# Side-chain variation in a nanobody against 7,8-dihydroneopterin aldolase

The target, 7,8-dihydroneopterin aldolase from Sporomusaceae, is represented by this sequence: MDSIRLQNMIFFGYHGALEAEQQIGQRFMLDAVLYLDLKSAGQSDDLRDTVNYADVYSVIKELVENRRFNLLEGLAEAIAQKILADFFIDKIDIVIRKPSAPVAGIFDYVEISITREKRK

The starting binder is a 120-residue nanobody: EVQLVESGGGLVQPGGSLRLSCAASGFTFGYYNMHWVRQAPGKGLEWIGRITLVGLVFYAPSLKSLVTISRDNSKNTLYLQMNSLRAEDTATYYCVREDFEGGEFILDHWGQGTTVTVSS

In silico complex, binder last:
Amino acid sequence: MDSIRLQNMIFFGYHGALEAEQQIGQRFMLDAVLYLDLKSAGQSDDLRDTVNYADVYSVIKELVENRRFNLLEGLAEAIAQKILADFFIDKIDIVIRKPSAPVAGIFDYVEISITREKRK
Amino acid sequence: EVQLVESGGGLVQPGGSLRLSCAASGFTFGYYNMHWVRQAPGKGLEWIGRITLVGLVFYAPSLKSLVTISRDNSKNTLYLQMNSLRAEDTATYYCVREDFEGGEFILDHWGQGTTVTVSS
């Protein structure tokens, strides 16, 4: 299936269940994969036949930087639902990495990954 | 407190044009998709269209050639331009905010409406 990938978008946000996370903030790294048929746009060379990834980036940036969610799952769900509603894509993968997770342990980050499809 | 106040309604002759405004306050206007919805006397609600936070606009197919939705985020204002008005466009016009709740985007706040009457 054809796709457009926005790889490793880096934002500063205030998501998290802990007060310190909500007050101090931290970096979040996101991947988004937009699944749509790219053949029409490739044949017409017309922006109206594809999804403008700069606009998708702007929507994701708004949600990550200016909204607040307790859970990465909540943030990812909001992103997936918004993009599916506002753009002509069939399926989206969203990955969010949180390197400063409040977990006692030694690792690079916590990551969540979801896949959502537009209902028929 | 979230407030949406529509204005610009009134009596207009068939074939005329009218621009409605919606002043938003109590929230960061530029972070939200916004909708226009109307209700003719004695009828149900009819969705007119929406404008996303990045300026993409979606219209009801039957109204696409007759209306233009725009926004000015610096003035916290949503606009509806209506042209070639007909008697069937007589209705109360509502400004509506879209927000994320319960895992879905919903229409969570409605203005009081402004009434447009198209009559000779």

Residues are numbered sequentially along each chain, without an antibody numbering scheme. Every structure and every effect on binding described here is a computational prediction rather than a measurement.

The site is mostly helical. In the starting model, the binder's Y31, L53 and V54 lie along the target stretch carrying D55, V59, E62 and N66. The binder's CDR3 reaches the target's loop residues R67 and F69 and its helical residues A78, Q81 and K82, while side chains from CDR1 and CDR2 surround target D86. Each design is made from the current lead and compared with it, beginning with the starting nanobody.

## 1. Y31K+V54R

Introducing Y31K+V54R greatly decreases the binder's predicted affinity. In the current lead, Y31 of CDR1 rests against target E62 and N66 and hydrogen-bonds to the latter, while V54 of CDR2 contacts target D55 and V59. Positive charges might seem suited to these acidic neighbours, but the variant cannot be placed reliably, and the effects of its mutations are not separated here.

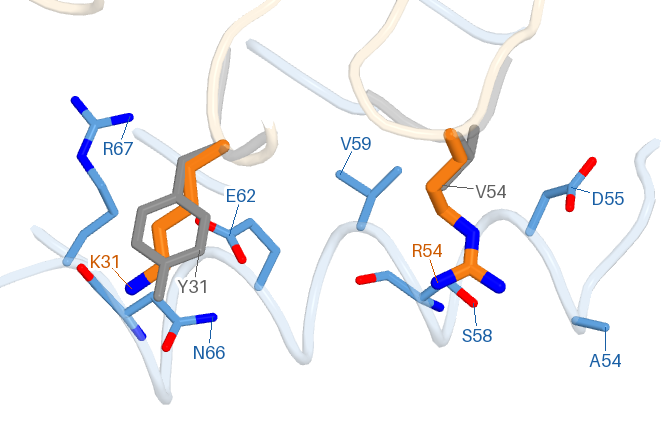
Y31K+V54R laid onto the earlier pose, with old side chains in gray, new ones in orange and target residues, including D55, V59, E62 and N66, in blue. Only one of the repeated predictions is pictured each time, with dashes for its possible hydrogen bonds; the discussion ignores those that don't recur across predictions.

## 2. L53H

Predicted binding under L53H is severely impaired. L53 of CDR2 sits among target V59, E62 and K82, whereas the histidine variant has no dependable pose. A polar ring is probably a poor match for a valine flanked by the aliphatic stems of charged residues.

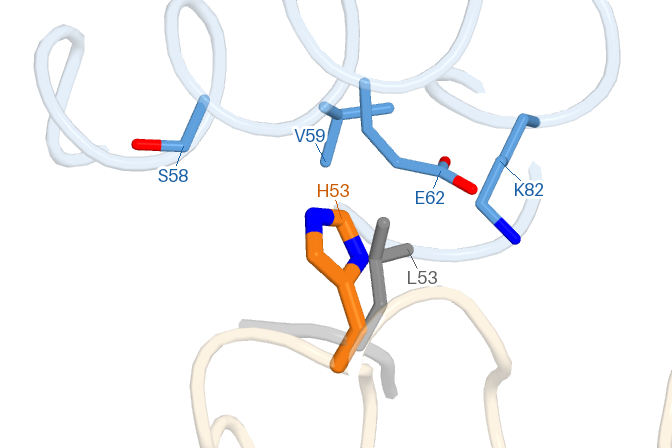
L53H beside target S58, V59, E62 and K82.

## 3. R50L

With R50L, the binder's modelled hold on the target loosens. R50 of CDR2 forms a salt bridge with target D86 and a hydrogen bond to the backbone of target A85. The variant's placement is uncertain, but a leucine side chain can supply neither interaction, which likely explains the loss.

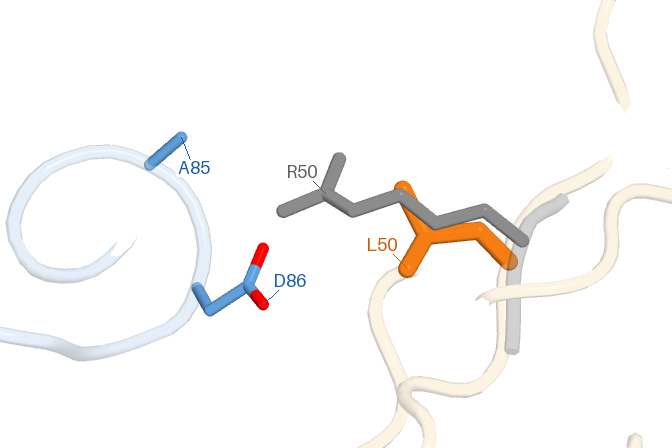
R50L with target A85 and D86.

## 4. V54I

With the current lead as the baseline, V54I lowers predicted affinity. Isoleucine preserves the hydrophobic, branched character of the valine that meets target D55 and V59. Even one extra carbon may be awkward against the helix in this background, although no trustworthy pose confirms crowding.

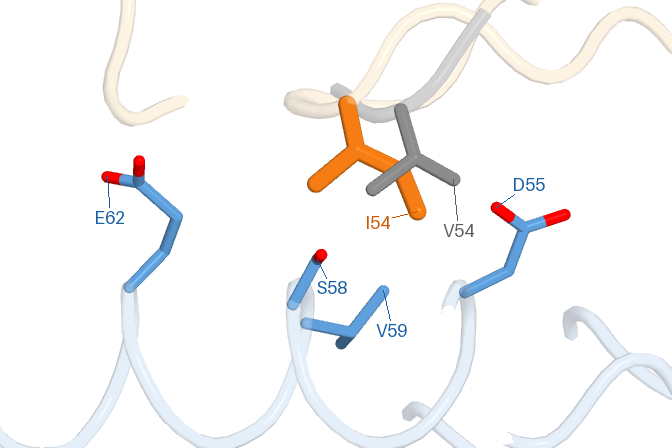
V54I against target D55, S58, V59 and E62.

## 5. V54H

Computed binding by the V54H variant falls far behind that of the current lead. Histidine is larger and more polar than valine, and either property could disturb the fit against target D55 and V59. Its own contacts remain unresolved.

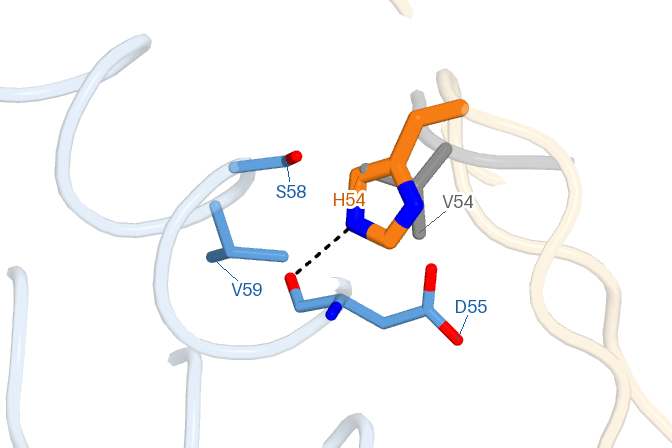
V54H near target D55, S58 and V59.

## 6. F100H

Introducing F100H sharply decreases expected affinity. F100 of CDR3 lies against target F69 and A78, a nonpolar patch well suited to a phenyl ring. The variant has no reliable arrangement on the target, but the result suggests that a smaller, polar aromatic ring is an inadequate substitute.

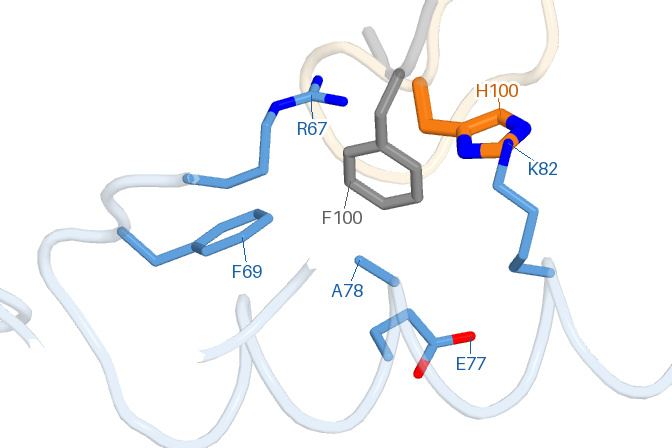
F100H laid onto the earlier pose, with target R67, F69, E77, A78 and K82.

## 7. V54Y+F100V

Under V54Y+F100V, predicted binding is impaired. The pair puts a bulky ring where valine met target D55 and V59, and removes the ring that met target F69 and A78. Crowding in CDR2 and lost packing in CDR3 are both plausible, and the uncertain model cannot distinguish them.

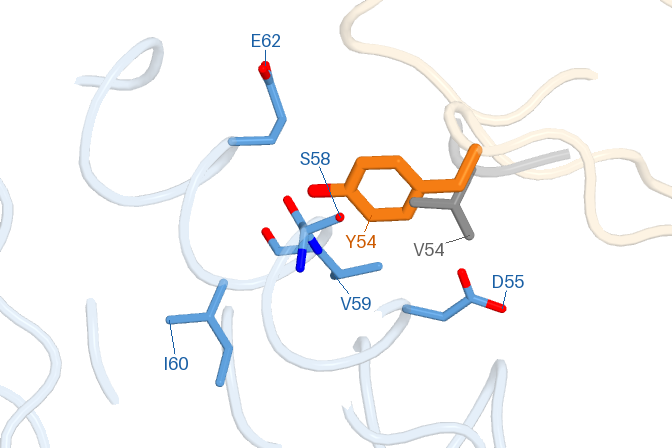
V54Y laid onto the earlier pose, near target D55, S58, V59 and E62.

## 8. N33H

With N33H, the binder's computed grip weakens. N33 of CDR1 hydrogen-bonds to target D86. Histidine can also form hydrogen bonds, but its ring may fit this charged region less well, an inference made without a credible pose for the variant.

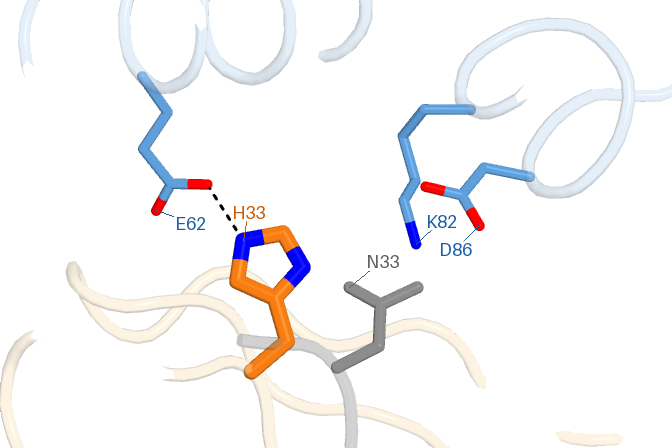
N33H with target E62, K82 and D86.

## 9. D99R

Relative to the current lead, D99R greatly lowers predicted affinity. D99 of CDR3 forms a salt bridge with target R67. Although the new arginine cannot be located with confidence, reversing the charge presumably turns that attraction into repulsion.

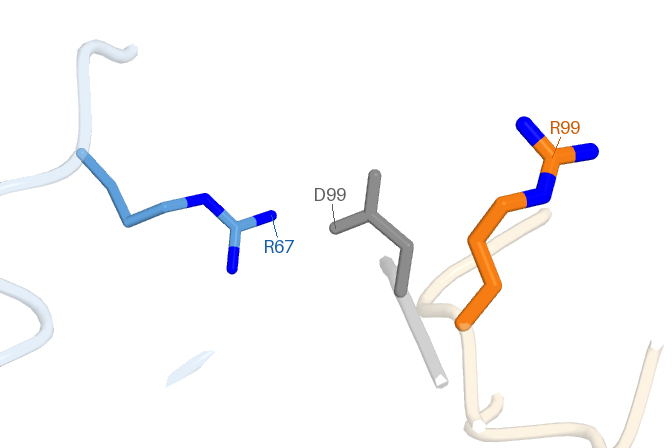
D99R and target R67.

## 10. F100Q

Modelled binding by the F100Q variant trails that of the current lead. Flexible, polar glutamine replaces the ring lying against target F69 and A78, and its placement is unsettled. The penalty is milder than with histidine, but every replacement so far is consistent with a preference for a large hydrophobic side chain.

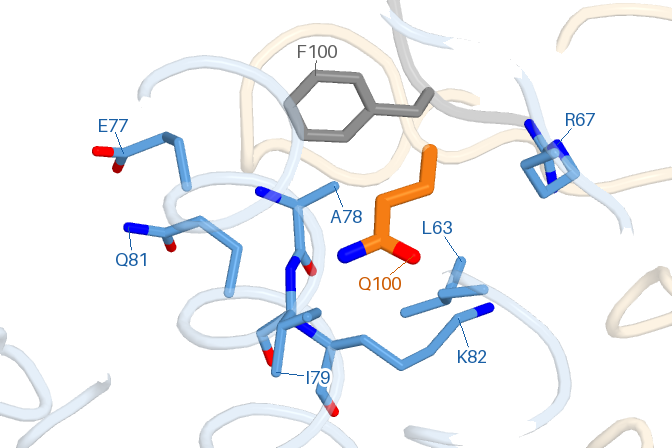
F100Q laid onto the earlier pose, with target residues including R67, E77, A78 and Q81.

## 11. Y31K

Introducing Y31K alone decreases predicted affinity. The new contacts are uncertain, but lysine apparently fails to make up for tyrosine's packing against target E62 and N66 and its hydrogen bond to the latter. The loss is smaller than under Y31K+V54R, suggesting that V54R adds a cost of its own. The starting nanobody remains the current lead.

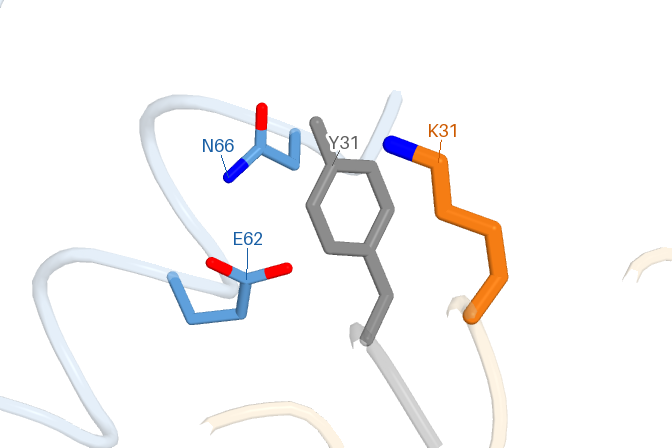
Y31K beside target E62 and N66.

## 12. F105W

Predicted binding under F105W is greatly improved. F105 of CDR3 contacts target A78, Q81 and K82. Tryptophan keeps these partners, extends to target L63 and hydrogen-bonds to the backbone of target A78. Its broader ring and its NH donor, which phenylalanine lacks, probably account for the gain.

Elsewhere, binder Y31 loses its hydrogen bond to target N66, and binder E98 no longer lies close to the like charge of target D86. This design becomes the current lead.

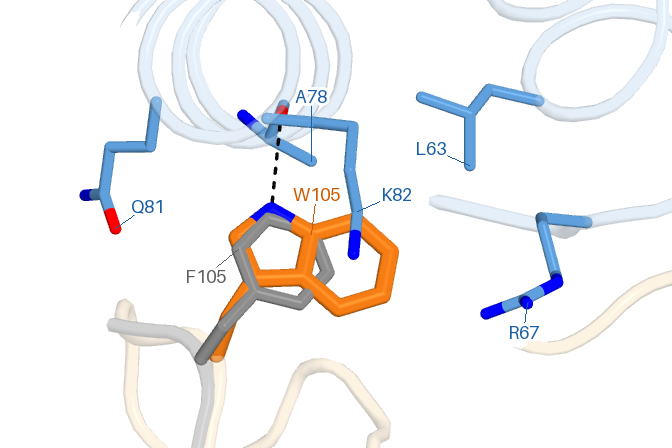
F105W among target L63, R67, A78, Q81 and K82.

## 13. N33D

With N33D, the binder's modelled hold tightens. Asparagine's hydrogen bond to target D86 gives way to a salt bridge with target K82. Unlike histidine, aspartate keeps asparagine's size and offers the lysine a complementary charge. This appears to outweigh the like-charge approaches of binder D33 to target D86 and binder R50 to target K82.

Packing also shifts. Binder V54 gains target S58 and binder W105 gains target R67, while the binder's Y31, T52 and L53 lose their packing against target E62, D86 and V59, respectively. N33D is carried forward with F105W.

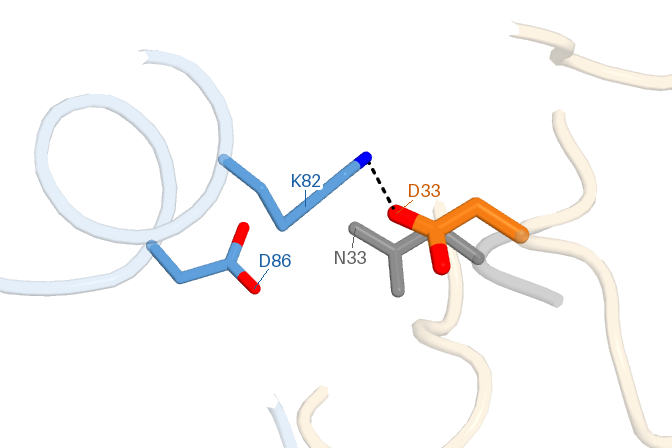
N33D with target K82 and D86.

## 14. V54S

Against the current lead, V54S steeply lowers computed affinity. Valine's contacts with target S58 and V59 disappear, and serine instead meets target E62, hydrogen-bonding through both side chain and backbone.

Nearby, binder T52 gains a hydrogen bond to target E62 and binder L53 reaches target N66, which binder Y31 leaves. Binder D33 trades its proximity to target D86 for the equally acidic E62, and binder R50 loses its bond to the target's A85 backbone. The new polar contacts seem not to repay the lost nonpolar fit and this rearrangement, and V54 is retained.

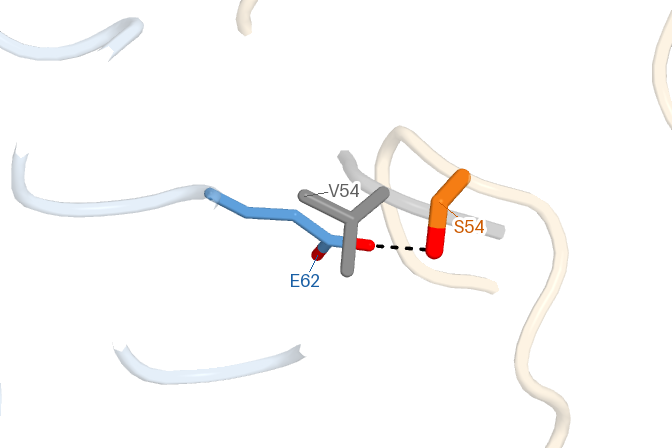
V54S and target E62, with the old binder laid onto the new pose.

## 15. T52S+L53F

Predicted binding by the T52S+L53F variant surpasses that of the current lead. Position 52 of CDR2 only grazes target D86, whether as threonine or serine. Binder L53 by now packs against target E62 alone, whereas phenylalanine spans target V59, E62, L63 and K82.

A larger nonpolar ring plausibly fills this space without the polarity that histidine brings. Neither mutation is tested alone, however, so the gain belongs to the pair, and both are carried forward.

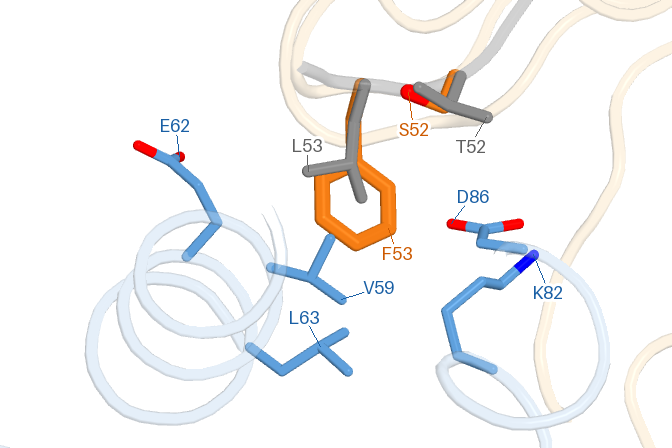
T52S+L53F with target V59, E62, L63, K82 and D86.

## 16. W105Q

Introducing W105Q greatly decreases expected affinity. Tryptophan engages target L63, R67, A78, Q81 and K82, while glutamine makes no persistent contact, suggesting that a hydrogen-bond donor is of little use here without the ring.

Binder E98 also loses its salt bridge with target K82, and binder Y32 its packing against target R67. Binder Y31 shifts its packing from target N66 to R67 and bonds to the N66 backbone, and binder F100 reaches target Q81, apparently without compensating. W105 is retained.

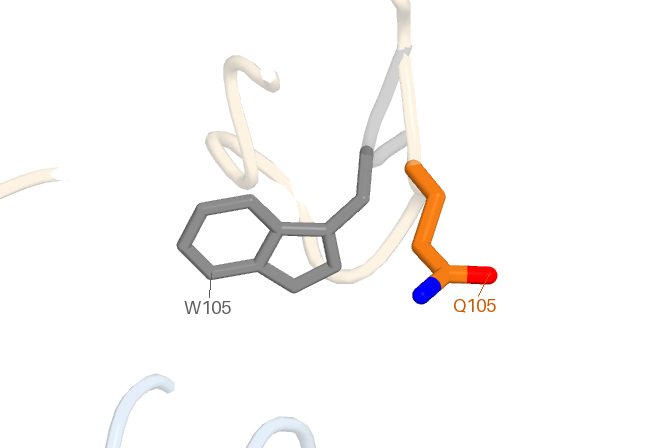
W105Q with the old binder laid onto the new pose and no target residue near enough to be drawn.

## 17. V54I+V57L

Modelled binding under V54I+V57L is essentially preserved. At binder position 54, isoleucine keeps valine's contacts with target S58 and V59 and exchanges target E62 for D55. Position 57, also in CDR2, has no lasting contact before or after. The contacts do not explain why V54I is tolerated here yet costly in design 4; either the altered background or V57L could be responsible. Neither mutation is kept.

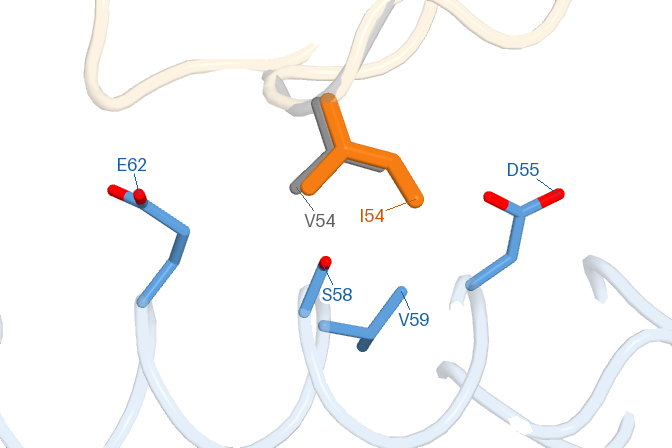
V54I beside target D55, S58, V59 and E62.

## The resulting design and the preferences of the site

The best design of the series is design 15, which carries N33D+T52S+L53F+F105W: EVQLVESGGGLVQPGGSLRLSCAASGFTFGYYDMHWVRQAPGKGLEWIGRISFVGLVFYAPSLKSLVTISRDNSKNTLYLQMNSLRAEDTATYYCVREDFEGGEWILDHWGQGTTVTVSS

Its predicted binding is far better than that of the starting nanobody, and its interface is modelled with confidence.

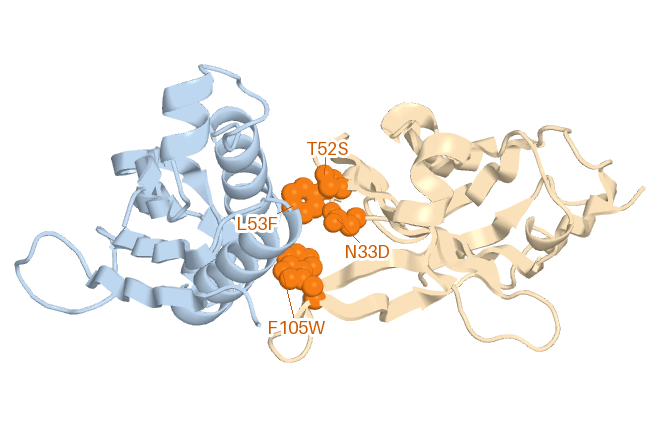
The whole final complex, with the target in pale blue, the binder in pale orange and the side chains changed by N33D+T52S+L53F+F105W as orange spheres.

The predictions favor large aromatic side chains on the target's nonpolar surface. Tryptophan at binder position 105 covers target L63 and the helix from A78 to K82 while bonding to its backbone. Phenylalanine at 100 suits target F69 and A78, and phenylalanine at 53, assessed only with serine at 52, spans target V59, E62, L63 and K82. Tyrosine is preferred to lysine at 31, beside target N66. At 54, compact valine is the most dependable partner for target S58 and V59, with isoleucine tolerated in only one context.

Around this packing, the models favor complementary charges: binder R50 with target D86, binder D99 with target R67, and binder D33 and E98 with target K82. They disfavor removing the charge at binder position 50, reversing it at 99, placing histidine at 33, and putting polar side chains at 53, 54, 100 or 105.